User: A methionine sits in one of the target's strands, among the hydrophobic side chains this nanobody covers. The target is a DUF1579 domain-containing protein from Portibacter, possibly just one domain of it.

Target sequence: MACGEKTTEAETPKKTTNQGTELSELDWMLGKWKREDTGELALWSKKENSYFGGMKVTLNNKEQAVIQGVLALEGRKDGIFFSTKEKGQRNANRVEYKMSNTNFDAPKFTNPNQSYPKHISYMKIGNDKIKVEETGVGGKGTSYYFVREI

Starting nanobody: QVQLQESGGGLVQAGGSLRLSCAASERTSRRYNMGWFRQAPGREREFLAQIERSKGSRYYAESVKDRTTISRDNAKNTVYLEMNNLNADDTGIYFCAAGSGEFAVEEEDYSYWGQGTQVTVSS

The two are predicted to dock like this:
């Protein structure tokens, strides 16, 4: 399994994933995305076939990026999960949402224990634009767009 | 083989500054994303800053952004962390790390780690 650099007895901390569902149908989410209304960046990369890691970043200057939170997509045996962990506070709780539909061009993630947002959907508008909808009880909510950065 | 060694730690007065160095084996500082983490006793390692291998983009944790600078000297295979206006919460072991994954802010994104250098801030 390992790549070649393990000379330590490594508990590779979480390199070994639990053989979850591969996320190839969501590869379109990978890359650098800029939220049109705020300028906040969402940066997604494939860490494993079943795990994408991401971060939310604001820019002070072109060369200085400040991390506002971390994101994850994880394919598990029982489904695909989206999670967020806000701000730089240590030990902030991770909020987790389970994919609740079957449309990989517009995945919808749901956490029934949250009041708002209870649902978060990412709708592919093409290769370079995403519409995000955040909704609560009764489907009320807000939306915003990400545009791909090069 | 990637090897990383931190230096520059020690006792620092509150309000003071520190400058840590991470000496890396040949060509490591430009082949890998280089990051700094710290760990206070009883706490998880905390991301502080990263400099990307390709464009040299620098990413900072919100908690330290205003007083912290990461930099790199590829000719010396060395990465630096400068931090000003230190306080007691800055006490801990500071680690240099290297990894190849993009957008790396978690421990799991880094494959290689130094032994760490202790920084103690006294009032």
């Amino acid at each position: 399994m390992a790549c070649g650099e393990k000379t330590t007895e490594a508990e590779t901390p979480k390199k070994t994933t639990n053989q979850g569902t591969e996320l190839s149908e969501l590869d379109w989410m990978l890359g650098k995305w800029k939220r049109e209304d705020t300028g906040e960046l969402a940066l997604w990369s494939k860490k494993e076939n079943s795990y994408f890691g991401g971060m939310k970043v604001t820019l002070n200057n072109k060369e200085q990026a400040v991390i506002q939170g971390v994101l994850a997509l994880e394919g598990r045996k029982d489904g695909i999960f989206f999670s967020t962990k806000e701000k730089g506070q240590r030990n902030a709780n991770r909020v987790e949402y389970k994919m609740s539909n079957t449309n990989f061009d517009a995945p919808k993630f749901t956490n029934p224990n949250q009041s708002y947002p209870k649902h978060i959907s990412y709708m592919k508008i093409g290769n370079d634009k995403i519409k995000v909808e955040e909704t609560g009880v009764g489907g009320k909510g807000t939306s915003y767009y990400f545009v791909r950065e090069i | 083989q990637v090897q990383l060694q931190e230096s520059g730690g020690g006792l620092v007065q509150a309000g003071g500054s520190l400058r840590l160095s991470c000496a890396a084996s040949e060509r490591t500082s430009r082949r890998y994303n280089m990051g700094w983490f710290r760990q206070a006793p009883g706490r998880e390692r905390e991301f502080l800053a990263q400099i990307e291998r390709s464009k040299g983009s620098r990413y900072y944790a919100e908690s330290v952004k205003d007083r912290t600078t990461i930099s790199r000297d590829n000719a010396k295979n060395t990465v630096y962390l400068e931090m000003n206006n230190l306080n007691a919460d800055d006490t801990g072991i500071y680690f240099c790390a290297a990894g190849s994954g993009e957008f790396a802010v978690e421990e799991e994104d880094y494959s290689y780690w130094g032994q760490g250098t202790q920084v103690t801030v006294s009032s």

How do they meet?

Reply: That methionine is Met55, numbering sequentially along each chain rather than by an antibody scheme. The binder's Tyr59 in CDR2, and Phe103 and Val105 in CDR3, pack against it. Every structure and binding effect here comes from computation, not measurement.

User: The starting nanobody is our reference, then. What do Glu102Ala, Phe103Val and Asp109Glu do in CDR3?

Reply: The predicted effect is negative. Phe103 covers the target's Leu43, Trp44, Ser45 and Met55, whereas valine reaches only Met55. Ala102 loses the backbone hydrogen bonds to target Ser45 and Lys47, though Glu109 keeps the salt bridge to Lys47. Either loss could be responsible.

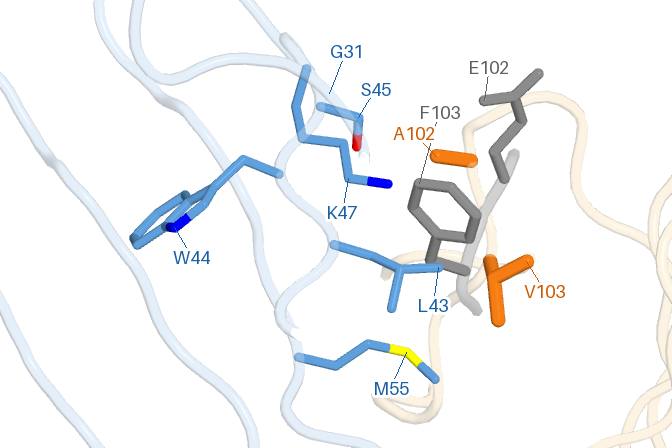
Phe103Val and Glu102Ala near target Leu43, Ser45 and Met55, with old side chains gray, new ones orange and target residues blue. Only one of the repeated predictions is pictured each time, with dashes for its possible hydrogen bonds; the text counts only contacts that most of the models share.

User: And Phe103Val with Gly56Ala and Tyr59Leu in CDR2?

Reply: This scores below the reference. Val103 gains a backbone hydrogen bond to target Lys47 but leaves Trp44 and Ser45, and the binder's Glu102 loses its backbone bonds. Leu59 trades target Leu43 for Val66, while position 56 makes no steady contact. Smaller side chains may cover the strands less well.

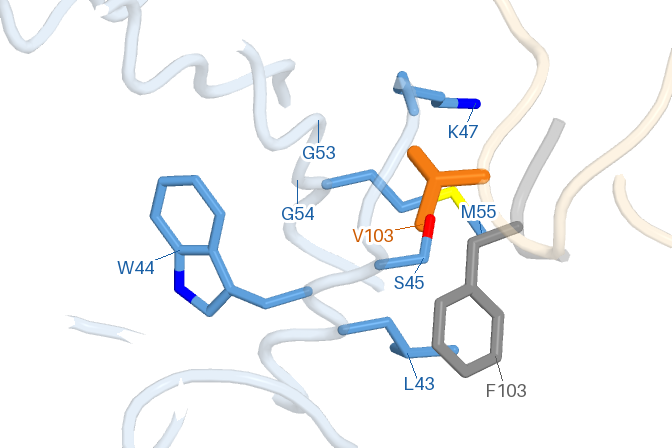
Phe103Val beside target Leu43, Trp44, Lys47 and Met55.

User: What about Glu108Arg alone, in CDR3?

Reply: Predicted affinity rises, making this the new reference. The glutamate has no steady partner, but arginine forms a salt bridge with target Glu48 and packs against Lys47 and Tyr51. Reversing the charge near an acidic residue plausibly explains the gain, despite a lost hydrogen bond from binder Glu62 to target Gln68.

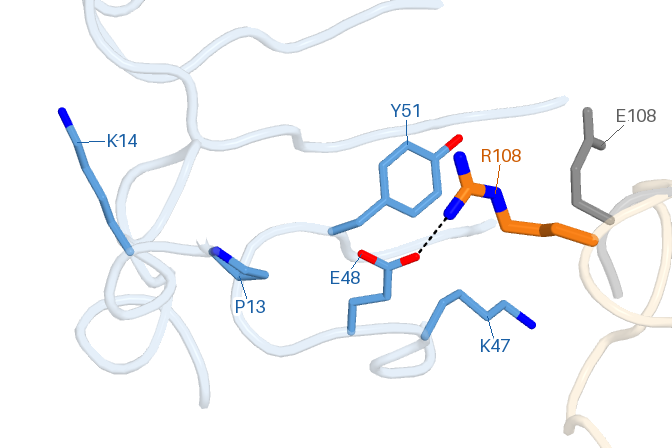
Glu108Arg with target Lys47, Glu48 and Tyr51.

User: How does a round of Tyr59Leu, Phe103Gly and Val105Ile fare?

Reply: Predicted affinity falls sharply. Leu59 and Ile105 keep their predecessors' partners, but Gly103 only grazes the surface that phenylalanine covers. The missing ring is the likeliest cause, though it is not isolated here.

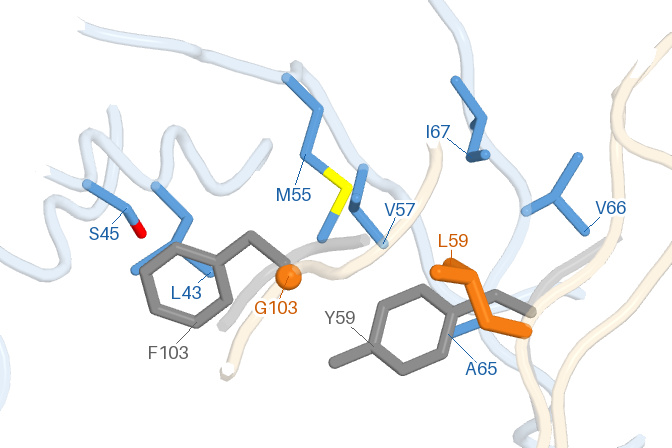
Tyr59Leu and Phe103Gly over target Leu43, Met55, Val57 and Ile67.

User: Suppose we try Arg53Ser and Ser57Phe in CDR2, with Phe103Trp?

Reply: That scores above the reference and replaces it. Trp103 retains phenylalanine's contacts and extends to target Gly31 and Lys32. Unlike serine, Phe57 lies along target Lys62, Glu63, Gln64 and Ala65, and the neighboring binder Arg58 gains a salt bridge to Glu63. Position 53 has no steady contact either way. Both rings probably bury more surface, but their shares cannot be separated.

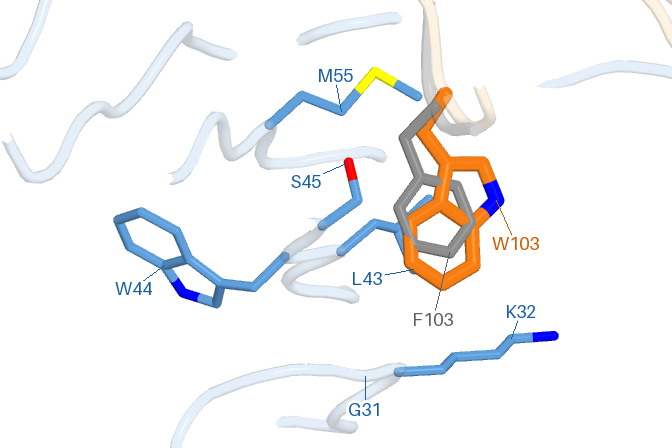
Phe103Trp with target Gly31, Lys32, Leu43, Trp44 and Met55.

User: What happens with Gly56Ser, Phe57Tyr and Arg58Met?

Reply: The predicted effect is negative. Met58 preserves the backbone hydrogen bonds to target Glu63 and Ala65 but, being uncharged, loses the salt bridge. Tyr57 touches target Leu59 and Glu63, giving up Lys62, Gln64 and Ala65. Position 56 still only brushes Glu63.

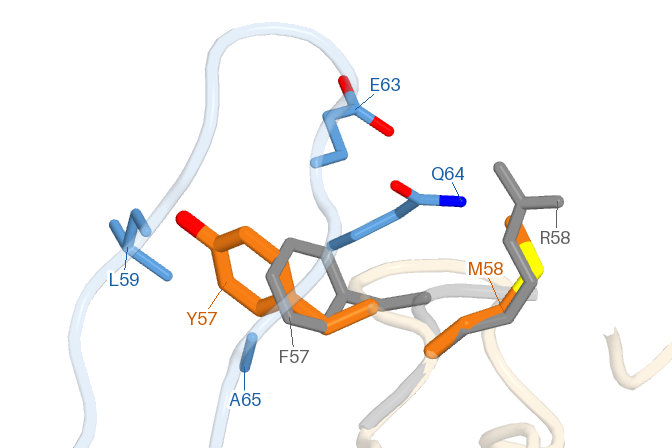
Phe57Tyr and Arg58Met near target Leu59 and Glu63, with the old binder laid onto the new pose.

User: And Phe57Ile, Arg58Met and Tyr59Leu?

Reply: Together they score far below the reference. Ile57 hardly reaches the target's loop, Met58 again lacks the salt bridge, and Leu59 lets go of target Leu43 and Val57. The cost may accumulate across CDR2.

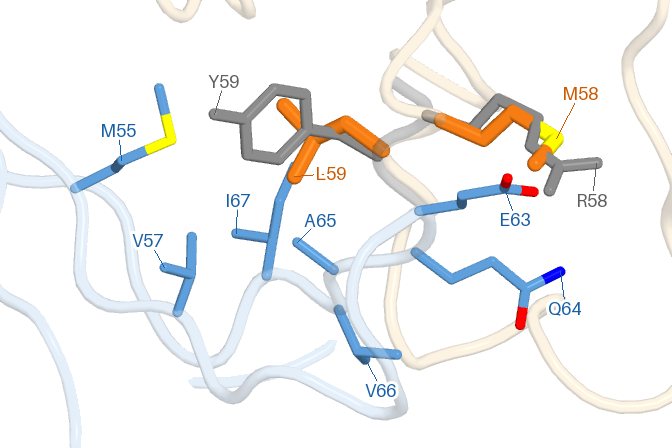
Tyr59Leu and Arg58Met beside target Met55, Val57, Glu63 and Ile67.

User: What does Asp109Arg do by itself?

Reply: Predicted affinity falls steeply. Asp109 forms a salt bridge with target Lys47, and the mutant cannot be placed on the target with confidence. Arginine presumably turns that attraction into repulsion.

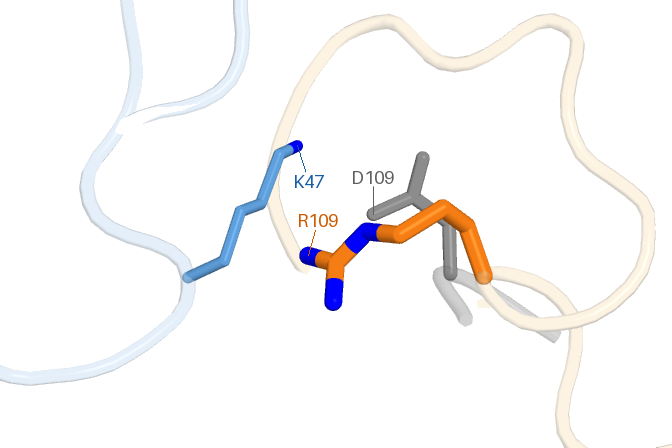
Asp109Arg with target Lys47.

User: How about Arg58Leu, Tyr59Gln and Arg108Gly?

Reply: The predicted effect is strongly negative. No reliable binding arrangement emerges, so the new contacts are unknown. The mutations remove the arginines that pair with target Glu63 and Glu48, and swap the ring over Met55 for a polar amide.

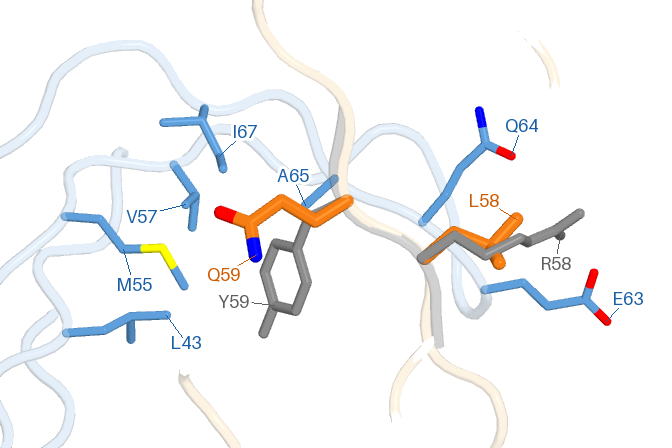
Tyr59Gln and Arg58Leu laid onto the earlier design's pose, near target Met55 and Glu63.

User: And Tyr110Phe, in CDR3?

Reply: Predicted affinity is essentially unchanged, and the reference stays. Neither ring makes steady contact with the target, so the hydroxyl seems to matter little.

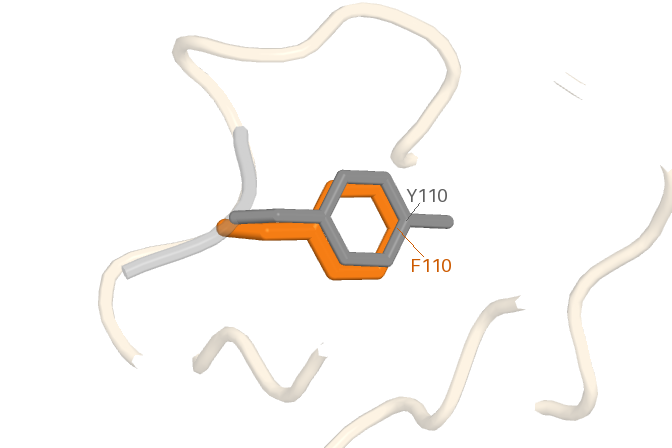
Tyr110Phe, with no target residue close enough to draw.

User: What comes of Phe57Glu, Tyr59Asn and Glu106Arg?

Reply: They score well below the reference by a wide margin, and the modelled placement is uncertain. The reference's Glu106 hydrogen-bonds to target Tyr51 and pairs with Arg94, which arginine could repel. Both CDR2 rings also become polar side chains, so the blame cannot be assigned.

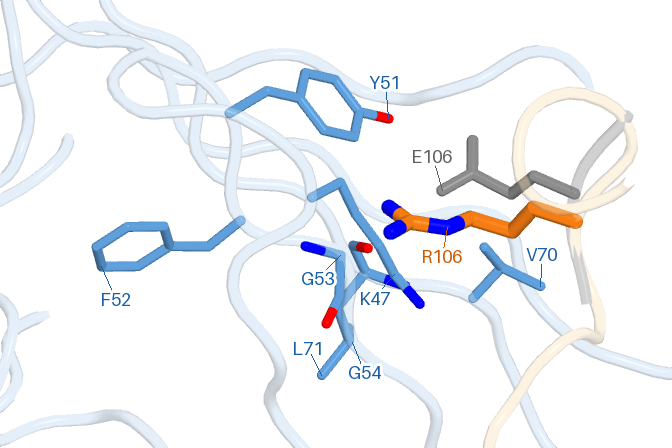
Glu106Arg laid onto the earlier design's pose, near target Tyr51 and Val70.

User: What if the round is Arg58Thr, Trp103Phe and Arg108Ser?

Reply: There is a large fall in predicted affinity. Thr58 keeps the backbone bonds and adds a hydrogen bond to target Glu63's backbone, but loses the salt bridge. Phe103 falls short of target Gly31 and Lys32, and Ser108 leaves Glu48 and Tyr51.

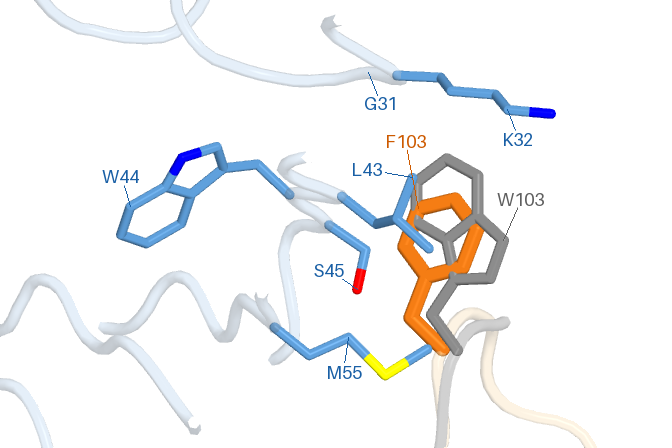
Trp103Phe with target Gly31, Lys32, Leu43 and Met55.

User: And Gly56Tyr, Phe57Trp and Arg108Ala?

Reply: The predicted effect is heavily negative. Tyr56, like glycine, merely skims target Glu63. Trp57 gains target Leu59 but loses Lys62 and Ala65, and the salt bridge from binder Arg58 disappears. Ala108 has no steady partner. The added bulk apparently cannot offset these losses.

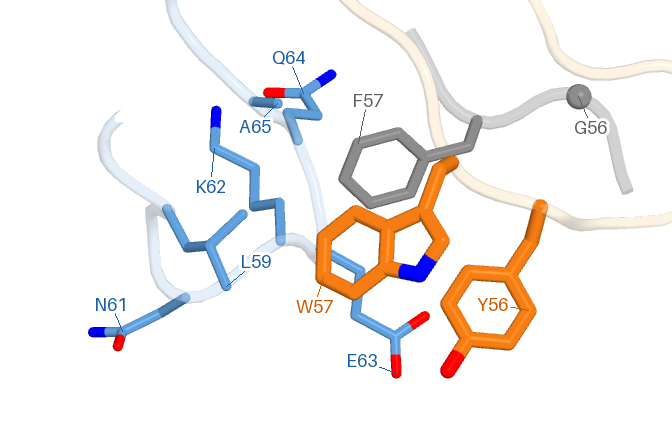
Phe57Trp and Gly56Tyr beside target Leu59, Lys62, Glu63 and Gln64.

User: What do Gly99Ala, Ala104Pro and Ser111Asp do in CDR3?

Reply: Predicted affinity rises, and this becomes the reference. Direct contacts explain little: none of these positions has a steady partner beforehand, and afterward only Pro104 brushes target Lys47. Binder Trp103 gains a backbone hydrogen bond to Lys47, while a framework salt bridge and backbone bond are lost. Alanine and proline may stiffen the loop in a useful shape.

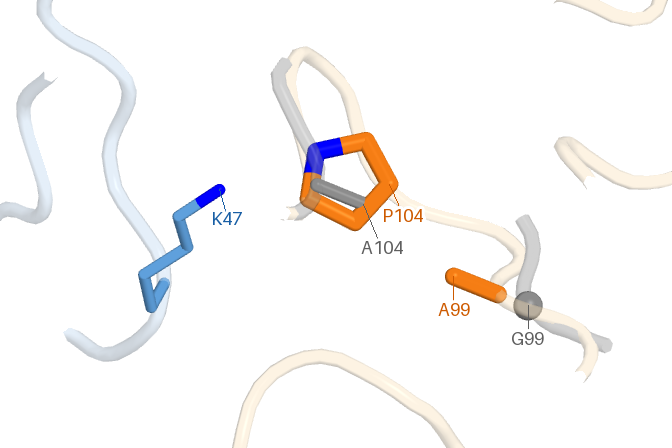
Ala104Pro and Gly99Ala, with target Lys47.

User: How do Tyr59Asp, Glu102Ile and Arg108Leu fare?

Reply: They score far below the reference, with no trustworthy model of the complex. Asp59 would put a charge against the target's hydrophobic Met55, Val57 and Ile67, and Leu108 cannot pair with Glu48. Whether Ile102 keeps glutamate's backbone bonds is unknown.

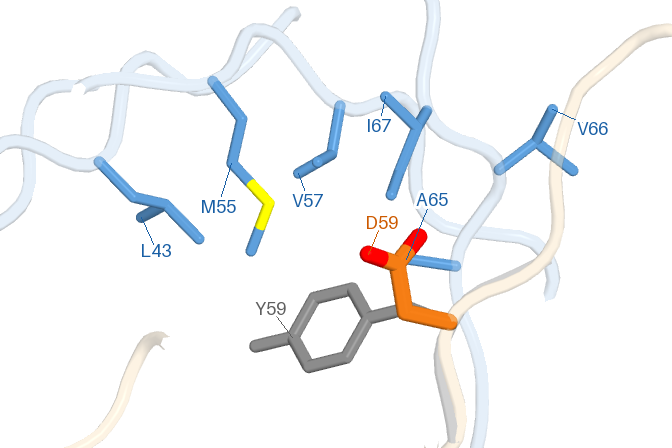
Tyr59Asp laid onto the earlier design's pose, over target Met55, Val57 and Ile67.

User: Which design comes out best overall?

Reply: The one carrying Arg53Ser, Ser57Phe, Gly99Ala, Phe103Trp, Ala104Pro, Glu108Arg and Ser111Asp. It scores far above the start, with a confidently predicted interface.

Final nanobody: QVQLQESGGGLVQAGGSLRLSCAASERTSRRYNMGWFRQAPGREREFLAQIESSKGFRYYAESVKDRTTISRDNAKNTVYLEMNNLNADDTGIYFCAAASGEWPVEERDYDYWGQGTQVTVSS

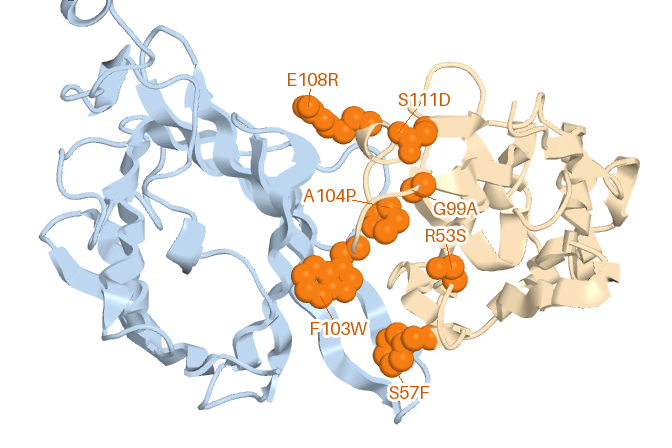
The final complex, with the target pale blue, the binder pale orange and side chains that differ from the start as orange spheres.

User: What does this target want from a binder?

Reply: The predictions favor covering its Leu43, Met55, Val57 and Ile67 with the binder's Tyr59, Trp103 and Val105, with Phe57 along the neighboring loop. They also favor keeping the backbone hydrogen bonds from binder positions 58 and 60 to the target's Glu63, Ala65 and Ile67, and from 102 and 103 around Ser45 and Lys47.

Around that center, they favor complementary charges: binder Arg58 for target Glu63, Arg108 for Glu48, Glu106 for Arg94 and Asp109 beside Lys47. A less flexible CDR3 may help too. They disfavor a positive charge at binder position 109, small residues at 103, and replacing the rings at 57 and 59, although the evidence on those rings and on 103 comes only from combined mutations.